A binder for this site has to cover greasy side chains on a helix and neighboring strands while also accommodating the charged groups and exposed backbone around them. Burying nonpolar surface is generally favorable, but burying a polar group without a partner has a cost. The target is a GTP-dependent dephospho-CoA kinase from a Candidatus Bathyarchaeota archaeon, and the binder is a 78-residue helical minibinder.

Target sequence: MSLKATEETRRIVKKPLGILLRGESEIRSFLKGFNGPLITVGDIVSESLVQMGFEPRLCIVDGKTMRKPIIVAECLKSGRRIFLLTNPPGTISKDSWNVVREAVSSPNSTIIVDGEEDLLTLVAVQSAPEGSLVLYGQPGEGVVAIRVDESSRKMVSEILGTMTSNV

Starting binder: QEEEEEEEREREFFFRLRFLFIYAYRKNPKLRKNRKMRKLYKRFMKNRNPSSYRSLIEEFIRLLNEVNDEERRRRRRQ

Structure prediction before any mutation:
């Protein structure tokens, strides 16, 4: 049961779904002392966090940015498991739920997405353990951090409720 | 027509992944030290048939994950 974004879905996710962090200093301050699972969605966010010395539990990156091999090389370094996922633009594919759940449960993993990974932020919030942080890029503004808790999962459930089912 | 568009998108995806895995292999000495990975890389570099990129990439990923799992097990035995 794949989900497709509607106009309402796109309007809601245009706004930051969590705390907006501007620049490396704010990101480091926000993550100071954090020891839970860290999940990054997007090539730039994933590369930035790894280059800052963090080890994300899960990086979700898309196939369109494979022209920047330094990002992939960092996400393919020793010790990380690699998963492939097809996720057409504007959708959350049926397979994404199982793949993300398995990847976040594994020792440090990377999912490489054929399609778009943006909406998989929603899957990550629903799939990651409570206390996790999900970080994604807000184009032109910075990095948004979502704490996984009952409140954020409820918000995401409501967003998912605005999407339509694929036949 | 929709099936043809999906096949073209998939082909382009695996074509792009080809360059990224070549780069990763060349940058990671641990991959080059593994005999199975070296053999796979040679097959990968000789292959000019786009229809087989998917299976070669999938095999590369399975072997990479196996190498990483084996390395993790060795560290724990120490």
């Amino acid at each position: 049961m794949s989900l497709k974004a509607t106009e309402e879905t796109r309007r809601i996710v245009k706004k930051p779904l969590g705390i907006l962090l501007r620049g490396e200093s704010e990101i480091r301050s926000f993550l100071k002392g954090f020891n839970g699972p860290l999940i990054t969605v997007g090539d730039i966010v994933s590369e930035s966090l790894v280059q800052m010395g963090f080890e994300p539990r899960l990086c979700i990156v898309d196939g369109k940015t494979m022209r920047k091999p330094i990002i992939v090389a960092e996400c393919l370094k020793s010790g990380r498991r690699i998963f492939l996922l097809t996720n057409p633009p504007g959708t959350i594919s049926k397979d994404s739920w199982n793949v993300v759940r398995e990847a976040v449960s594994s020792p440090n993993s990377t999912i490489i997405v054929d399609g778009e990974e943006d909406l998989l932020t929603l899957v990550a919030v629903q799939s990651a353990p409570e206390g996790s942080l999900v970080l994604y890029g807000q184009p032109g503004e910075g990095v948004v951090a979502i704490r996984v808790d009952e409140s954020s999962r409820k918000m995401v459930s409501e967003i998912l409720g605005t999407m339509t089912s694929n036949v | 027509q929709e099936e043809e568009e999906e096949e073209e998108r998939e082909r382009e995806f695996f074509f792009r992944l080809r360059f990224l895995f070549i780069y990763a292999y060349r940058k990671n000495p641990k991959l080059r030290k593994n005999r199975k990975m070296r053999k796979l890389y040679k097959r990968f570099m000789k292959n000019r048939n786009p229809s087989s990129y998917r299976s070669l990439i999938e095999e590369f990923i399975r072997l990479l994950n196996e190498v990483n799992d084996e390395e993790r097990r060795r560290r724990r035995r120490q």

All structures and outcomes here are computed, and none is measured in an experiment. Each step makes its substitutions in the running best, initially the starting binder, which meets the target through helices 1 and 4.

## Step 1: R16H, L17Y and E71S

For this binder, R16H, L17Y and E71S together are predicted to hinder binding. On helix 1, His16 gains a hydrogen bond to the backbone of target Gly63. Tyr17 keeps leucine's contact with target Ile112 and bonds to the backbone of target Asp62. Position 71 makes no lasting contact either way.

Meanwhile, binder Glu10 approaches the like-charged target Asp114, and binder Arg72 leaves target Pro107. These costs may outweigh the new bonds, but no single substitution can be blamed. All three are dropped.

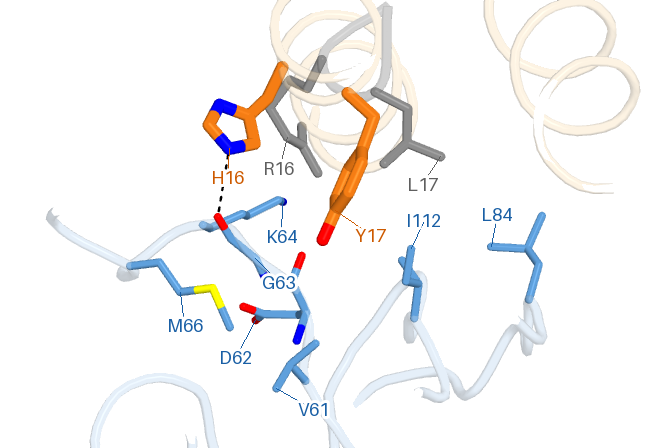
L17Y and R16H near target Asp62, Gly63 and Ile112, with old side chains gray, new ones orange and target residues blue. These views use one predicted model apiece and draw its polar contacts as dashes; a bond that most other predictions lack is treated as absent in the text.

## Step 2: Y23F

Y23F, compared with the running best, is predicted to preserve affinity. Tyr23 on helix 1 lies against target Pro69 and Ala73, while phenylalanine keeps only Ala73. The hydroxyl appears dispensable, but with no clear gain, tyrosine stays.

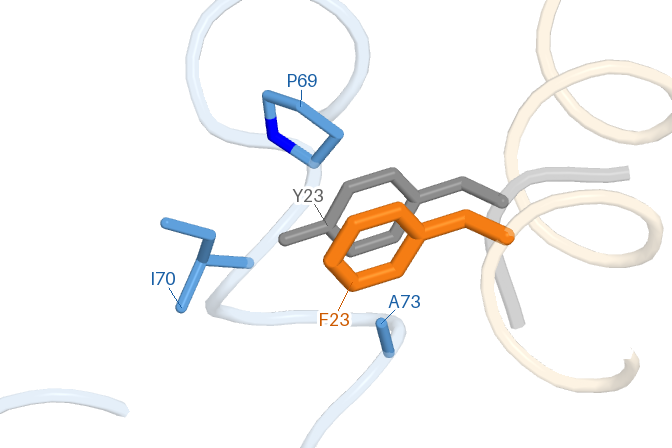
Y23F beside target Pro69 and Ala73.

## Step 3: N65Y

Predicted binding after N65Y is greatly reduced. Asn65 on helix 4 rests against target Arg81 and hydrogen-bonds to the backbone of target Ile82. With tyrosine, no reliable bound structure emerges. Its ring probably cannot fit where a short amide meets the strand, and Asn65 remains.

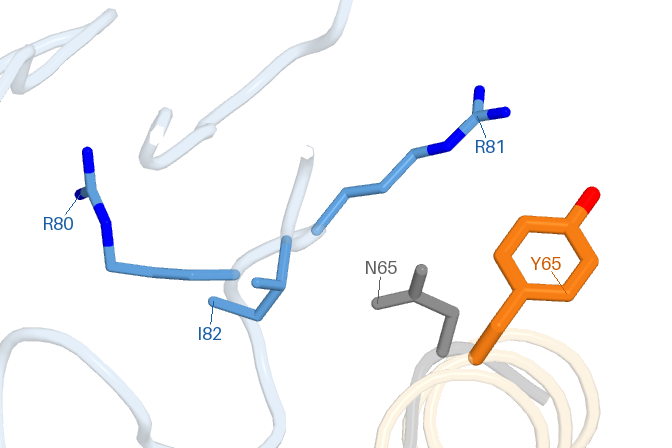
N65Y beside target Arg81 and Ile82.

## Step 4: R9N, F14Y and N28F

As a result of R9N, F14Y and N28F, predicted affinity is neither gained nor lost. On helix 1, Asn9 gives up arginine's salt bridge to target Asp114, and Tyr14 loosens from target Leu84. In the following loop, Phe28 settles against target Ala73 and Leu76, and binder Lys30 bonds to that leucine's backbone. Gains and losses may cancel, and the set is not kept.

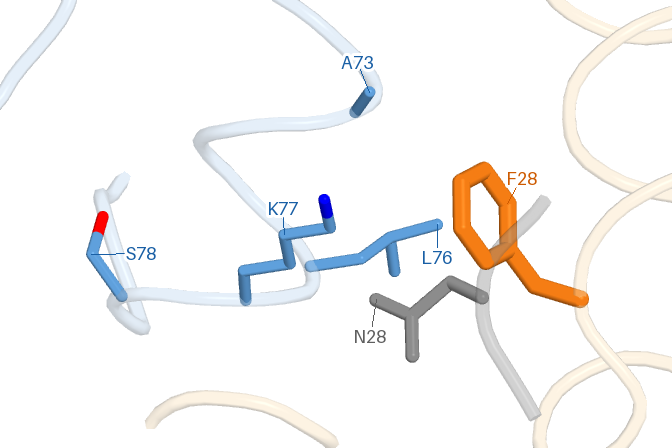
N28F near target Ala73, Leu76 and Lys77.

## Step 5: Y23H

For this binder, Y23H helps predicted binding. The smaller, more polar histidine only grazes target Pro69 and leaves Ala73, so the contacts do not explain the gain. Close packing at this position is evidently optional. His23 enters the running best.

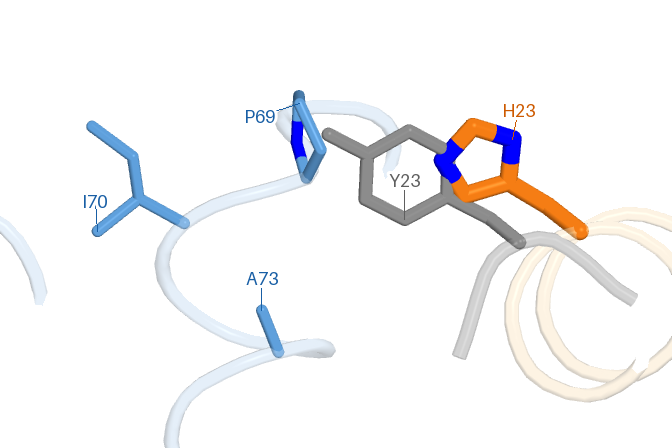
Y23H beside target Pro69 and Ala73.

## Step 6: L20M

L20M is predicted to leave affinity about where the running best has it. On helix 1, Leu20 touches target Met66, whereas the flexible methionine touches target Val72. Binder Leu64 picks up target Ile82 as binder Ala24 loses target Leu76. This looks like an even exchange of nonpolar contacts, and Leu20 stays.

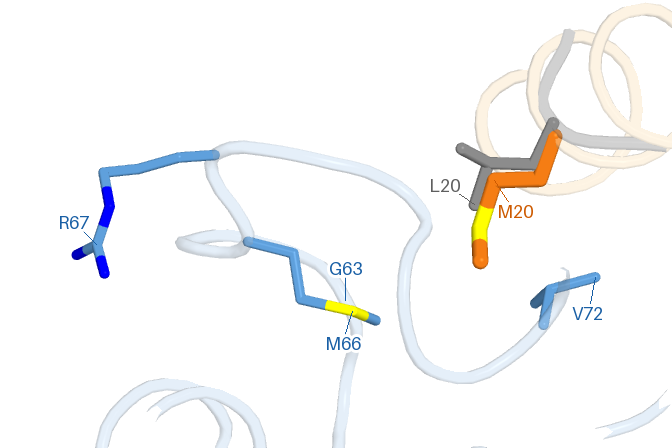
L20M near target Met66 and Val72.

## Step 7: L64T

Modelled binding after L64T is reduced. Leu64 on helix 4 sits against target Leu76, but threonine only brushes Leu76 and Ile82. A short, partly polar side chain probably covers this greasy patch poorly, and threonine also favors helices less. Leucine is retained.

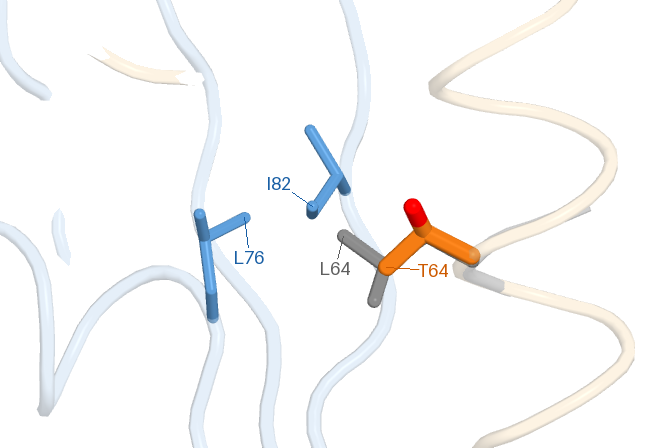
L64T near target Leu76 and Ile82.

## Step 8: A24M

With A24M, predicted affinity is neither gained nor lost. Alanine on helix 1 already touches target Leu76, and methionine finds no further partner. The extra length seems tolerated but unrewarded, so Ala24 stays.

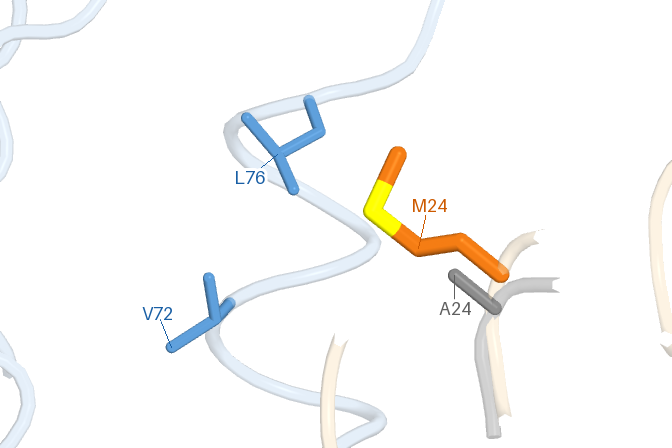
A24M near target Val72 and Leu76.

## Step 9: R9F

For this binder, R9F is predicted to hinder binding. In the running best, Arg9 only skims target Pro89 and Asp114, while phenylalanine presses against target Asp114 and Gly115. A nonpolar ring may shield the carboxylate from water without offering it a partner. That would fit the polar asparagine being tolerated in step 4, albeit among other changes. Arg9 stays.

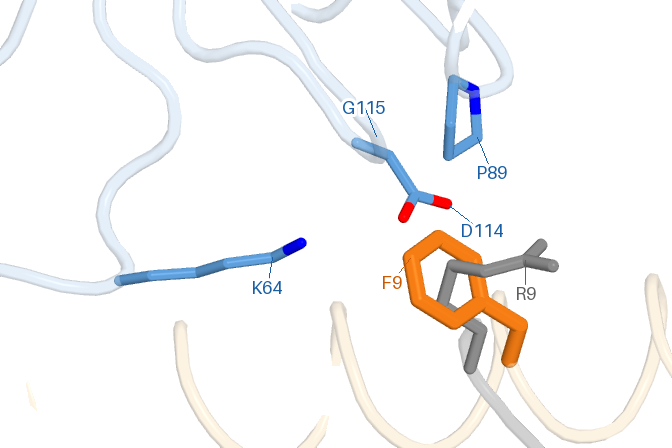
R9F near target Pro89, Asp114 and Gly115.

## Step 10: N65E

N65E, compared with the running best, is predicted to reduce affinity. Glutamate forms a salt bridge with target Arg81 but loses the hydrogen bond to the backbone of target Ile82. Asparagine can donate to a backbone carbonyl, which a charged glutamate cannot. Together with N65Y, this suggests that the short amide's fit matters more than an added charge pair. Asn65 is kept.

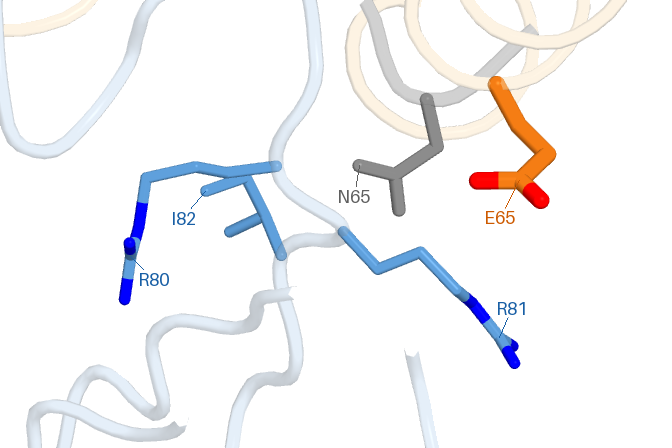
N65E beside target Arg81 and Ile82.

## Step 11: D69N

Predicted binding after D69N falls sharply. Asp69 on helix 4 makes only glancing contact with target Arg81 in the running best, and asparagine has no stable partner. So small a contact change hardly explains the drop. Charge is the likely cause, since the two side chains are similar in shape and Asp69 forms a salt bridge with that arginine in the starting complex. Aspartate stays.

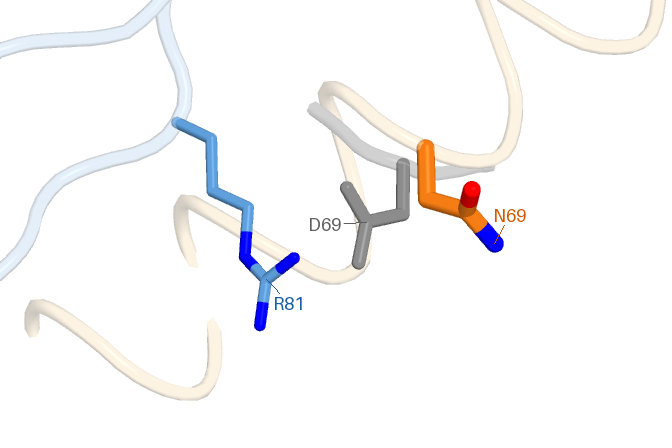
D69N near target Arg81.

## Step 12: F13Y

As a result of F13Y, predicted affinity is gained. Phe13 on helix 1 lies against target Ile112, Val113 and Asp114. Tyrosine rests on target Lys64 and Asp114 and hydrogen-bonds to the backbones of target Asp62 and Val113. A hydroxyl can both donate and accept, so it plausibly anchors the ring between these stretches of chain.

Binder Phe21 also gains contact with target Leu76, and binder Asn65 with target Ile82. Tyr13 joins His23 in the running best.

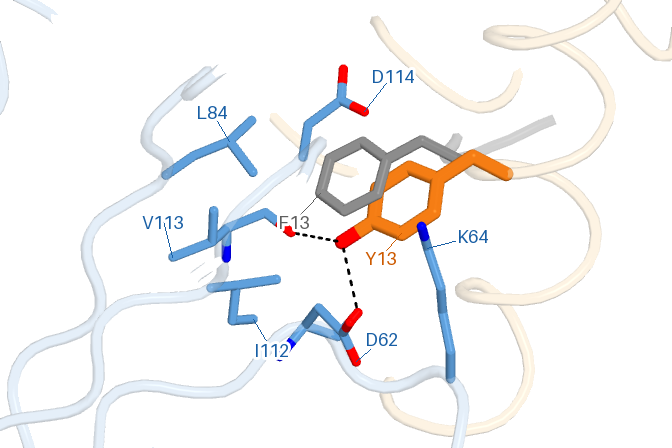
F13Y among target Asp62, Lys64, Val113 and Asp114.

## Step 13: N68Q

For this binder, N68Q is predicted to be binding-neutral. Asn68 on helix 4 bonds to the backbones of target Gly79 and Arg80. The longer glutamine bonds to those of target Leu76, Lys77 and Gly79, while binder Asn65 loses its packing against target Ile82. The loop seems to accept more than one bonding pattern. Asn68 is retained.

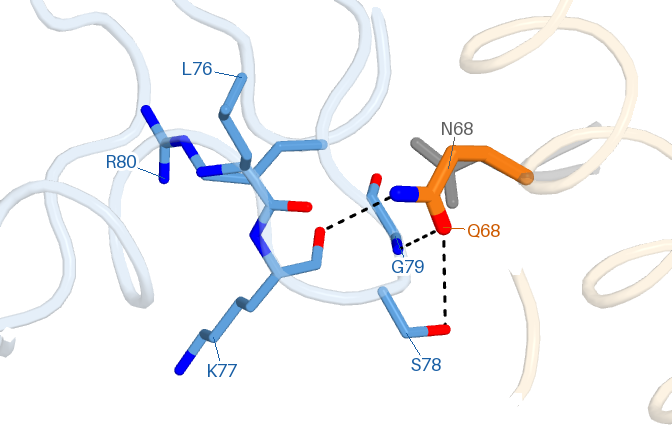
N68Q along target Leu76, Lys77, Gly79 and Arg80.

## Step 14: A24L, R54E and N68T

A24L, R54E and N68T together are predicted to reduce affinity severely. Beforehand, binder Ala24 touches target Leu76, Arg54 on helix 4 grazes target Thr86 and Asp114, and Asn68 holds the target loop. Afterward there is no dependable bound structure to inspect. Branched leucine might crowd the interface, or glutamate might repel target Asp114, but the effects cannot be separated. The set is discarded.

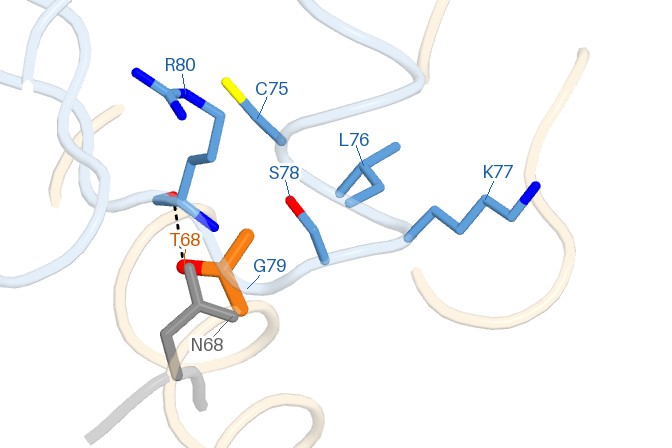
N68T near target Ser78, Gly79 and Arg80.

## Step 15: K46A, N68T and E71D

Predicted binding after K46A, N68T and E71D is improved. Position 46 on helix 3 has no persistent target contact, and position 71 on helix 4 only brushes target Ser78, before and after. Thr68 bonds to the backbones of target Ser78 and Arg80 and nestles against target Gly79 and Arg80. Binder Arg72 gains hydrogen bonds to target Ser106 and the backbone of Asn108, though binder Asn65 loses packing against target Ile82.

A short hydroxyl side chain may suit this loop, but the credit belongs to the set, and all three enter the running best. Threonine's presence here suggests that it was not the sole cause of the loss in step 14.

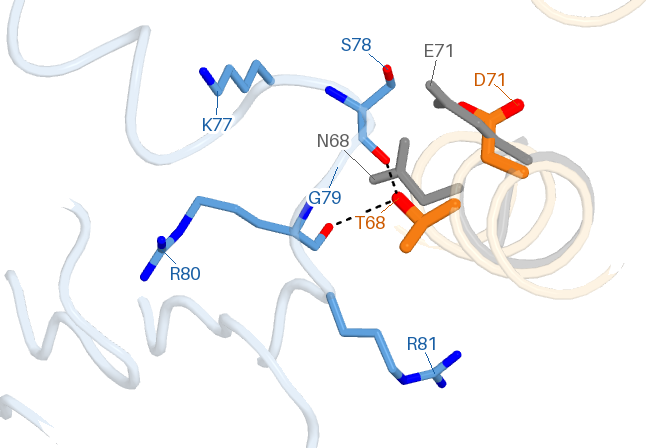
N68T and E71D near target Ser78, Gly79 and Arg80.

## Step 16: I61V

As a result of I61V, some predicted affinity is lost. Ile61 on helix 4 contacts target Ile82, and the smaller valine contacts both Ile82 and Leu84. However, binder Tyr13 trades its bonds to the backbones of target Asp62 and Val113 for one to target Ile112, and leaves target Lys64. Removing a methyl group may let the binder settle differently, disturbing that anchor. Ile61 stays.

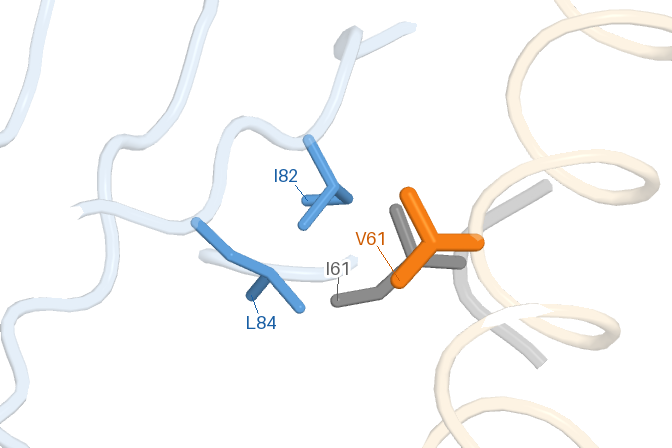
I61V beside target Ile82 and Leu84.

## Step 17: L20M

For the binder as it now stands, L20M is predicted to hinder binding greatly. Leu20 contacts target Met66, Val72 and Leu76. Methionine leaves Met66 and extends to target Gly63 and Ile112, and binder Arg16 bonds to the backbone of target Asp62. Binder Tyr13 loses the same partners as in step 16.

This substitution is neutral in step 6, where position 13 is phenylalanine, so its cost may come from displacing the tyrosine. Leu20 is kept.

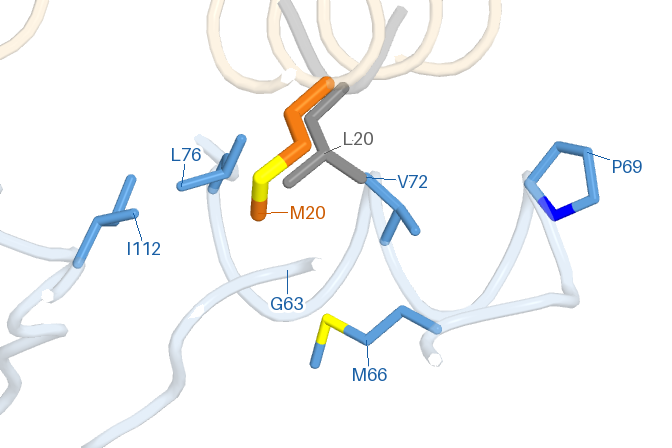
L20M among target Gly63, Met66, Val72, Leu76 and Ile112.

## The final design and what the target wants

The best design overall comes from step 15 and carries F13Y, Y23H, K46A, N68T and E71D. It is predicted to bind far better than the starting binder, with a confidently modelled interface.

Final binder: QEEEEEEEREREYFFRLRFLFIHAYRKNPKLRKNRKMRKLYKRFMANRNPSSYRSLIEEFIRLLNEVTDEDRRRRRRQ

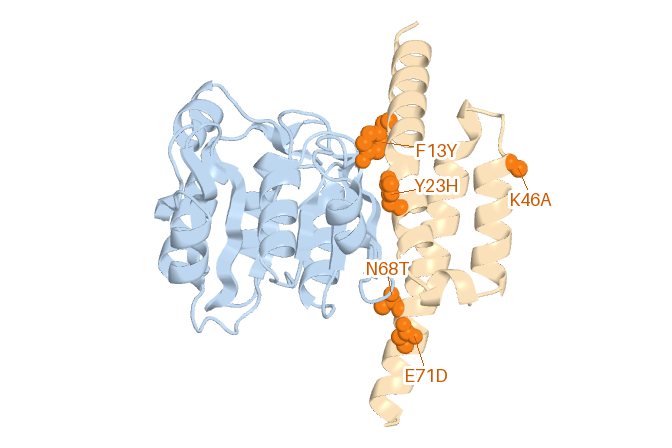
The final complex, with the target pale blue, the binder pale orange and side chains that differ from the start as orange spheres.

On binder helix 1, the predictions favor tyrosine at 13, bonded to the backbones of target Asp62 and Val113. Nonpolar Phe14, Leu17, Leu20, Phe21 and Ala24 cover the target's Met66, Val72, Leu76, Leu84 and Ile112. Position 9 suits a polar partner for target Asp114, such as arginine, and position 23 prefers histidine to the larger rings.

On helix 4, they favor full-sized aliphatic side chains at 61 and 64, asparagine at 65 for the backbone of target Ile82, and a negative charge at 69 facing target Arg81. Position 68 suits a hydrogen-bonding side chain against the target loop around Gly79, with binder Arg72 reaching target Ser106 and Asn108.

The predictions argue against shrinking binder residues 61 or 64, putting a ring or an acid at 65, neutralizing 69, or placing phenylalanine at 9. They also disfavor changes that dislodge Tyr13, even when those changes add nonpolar contact elsewhere.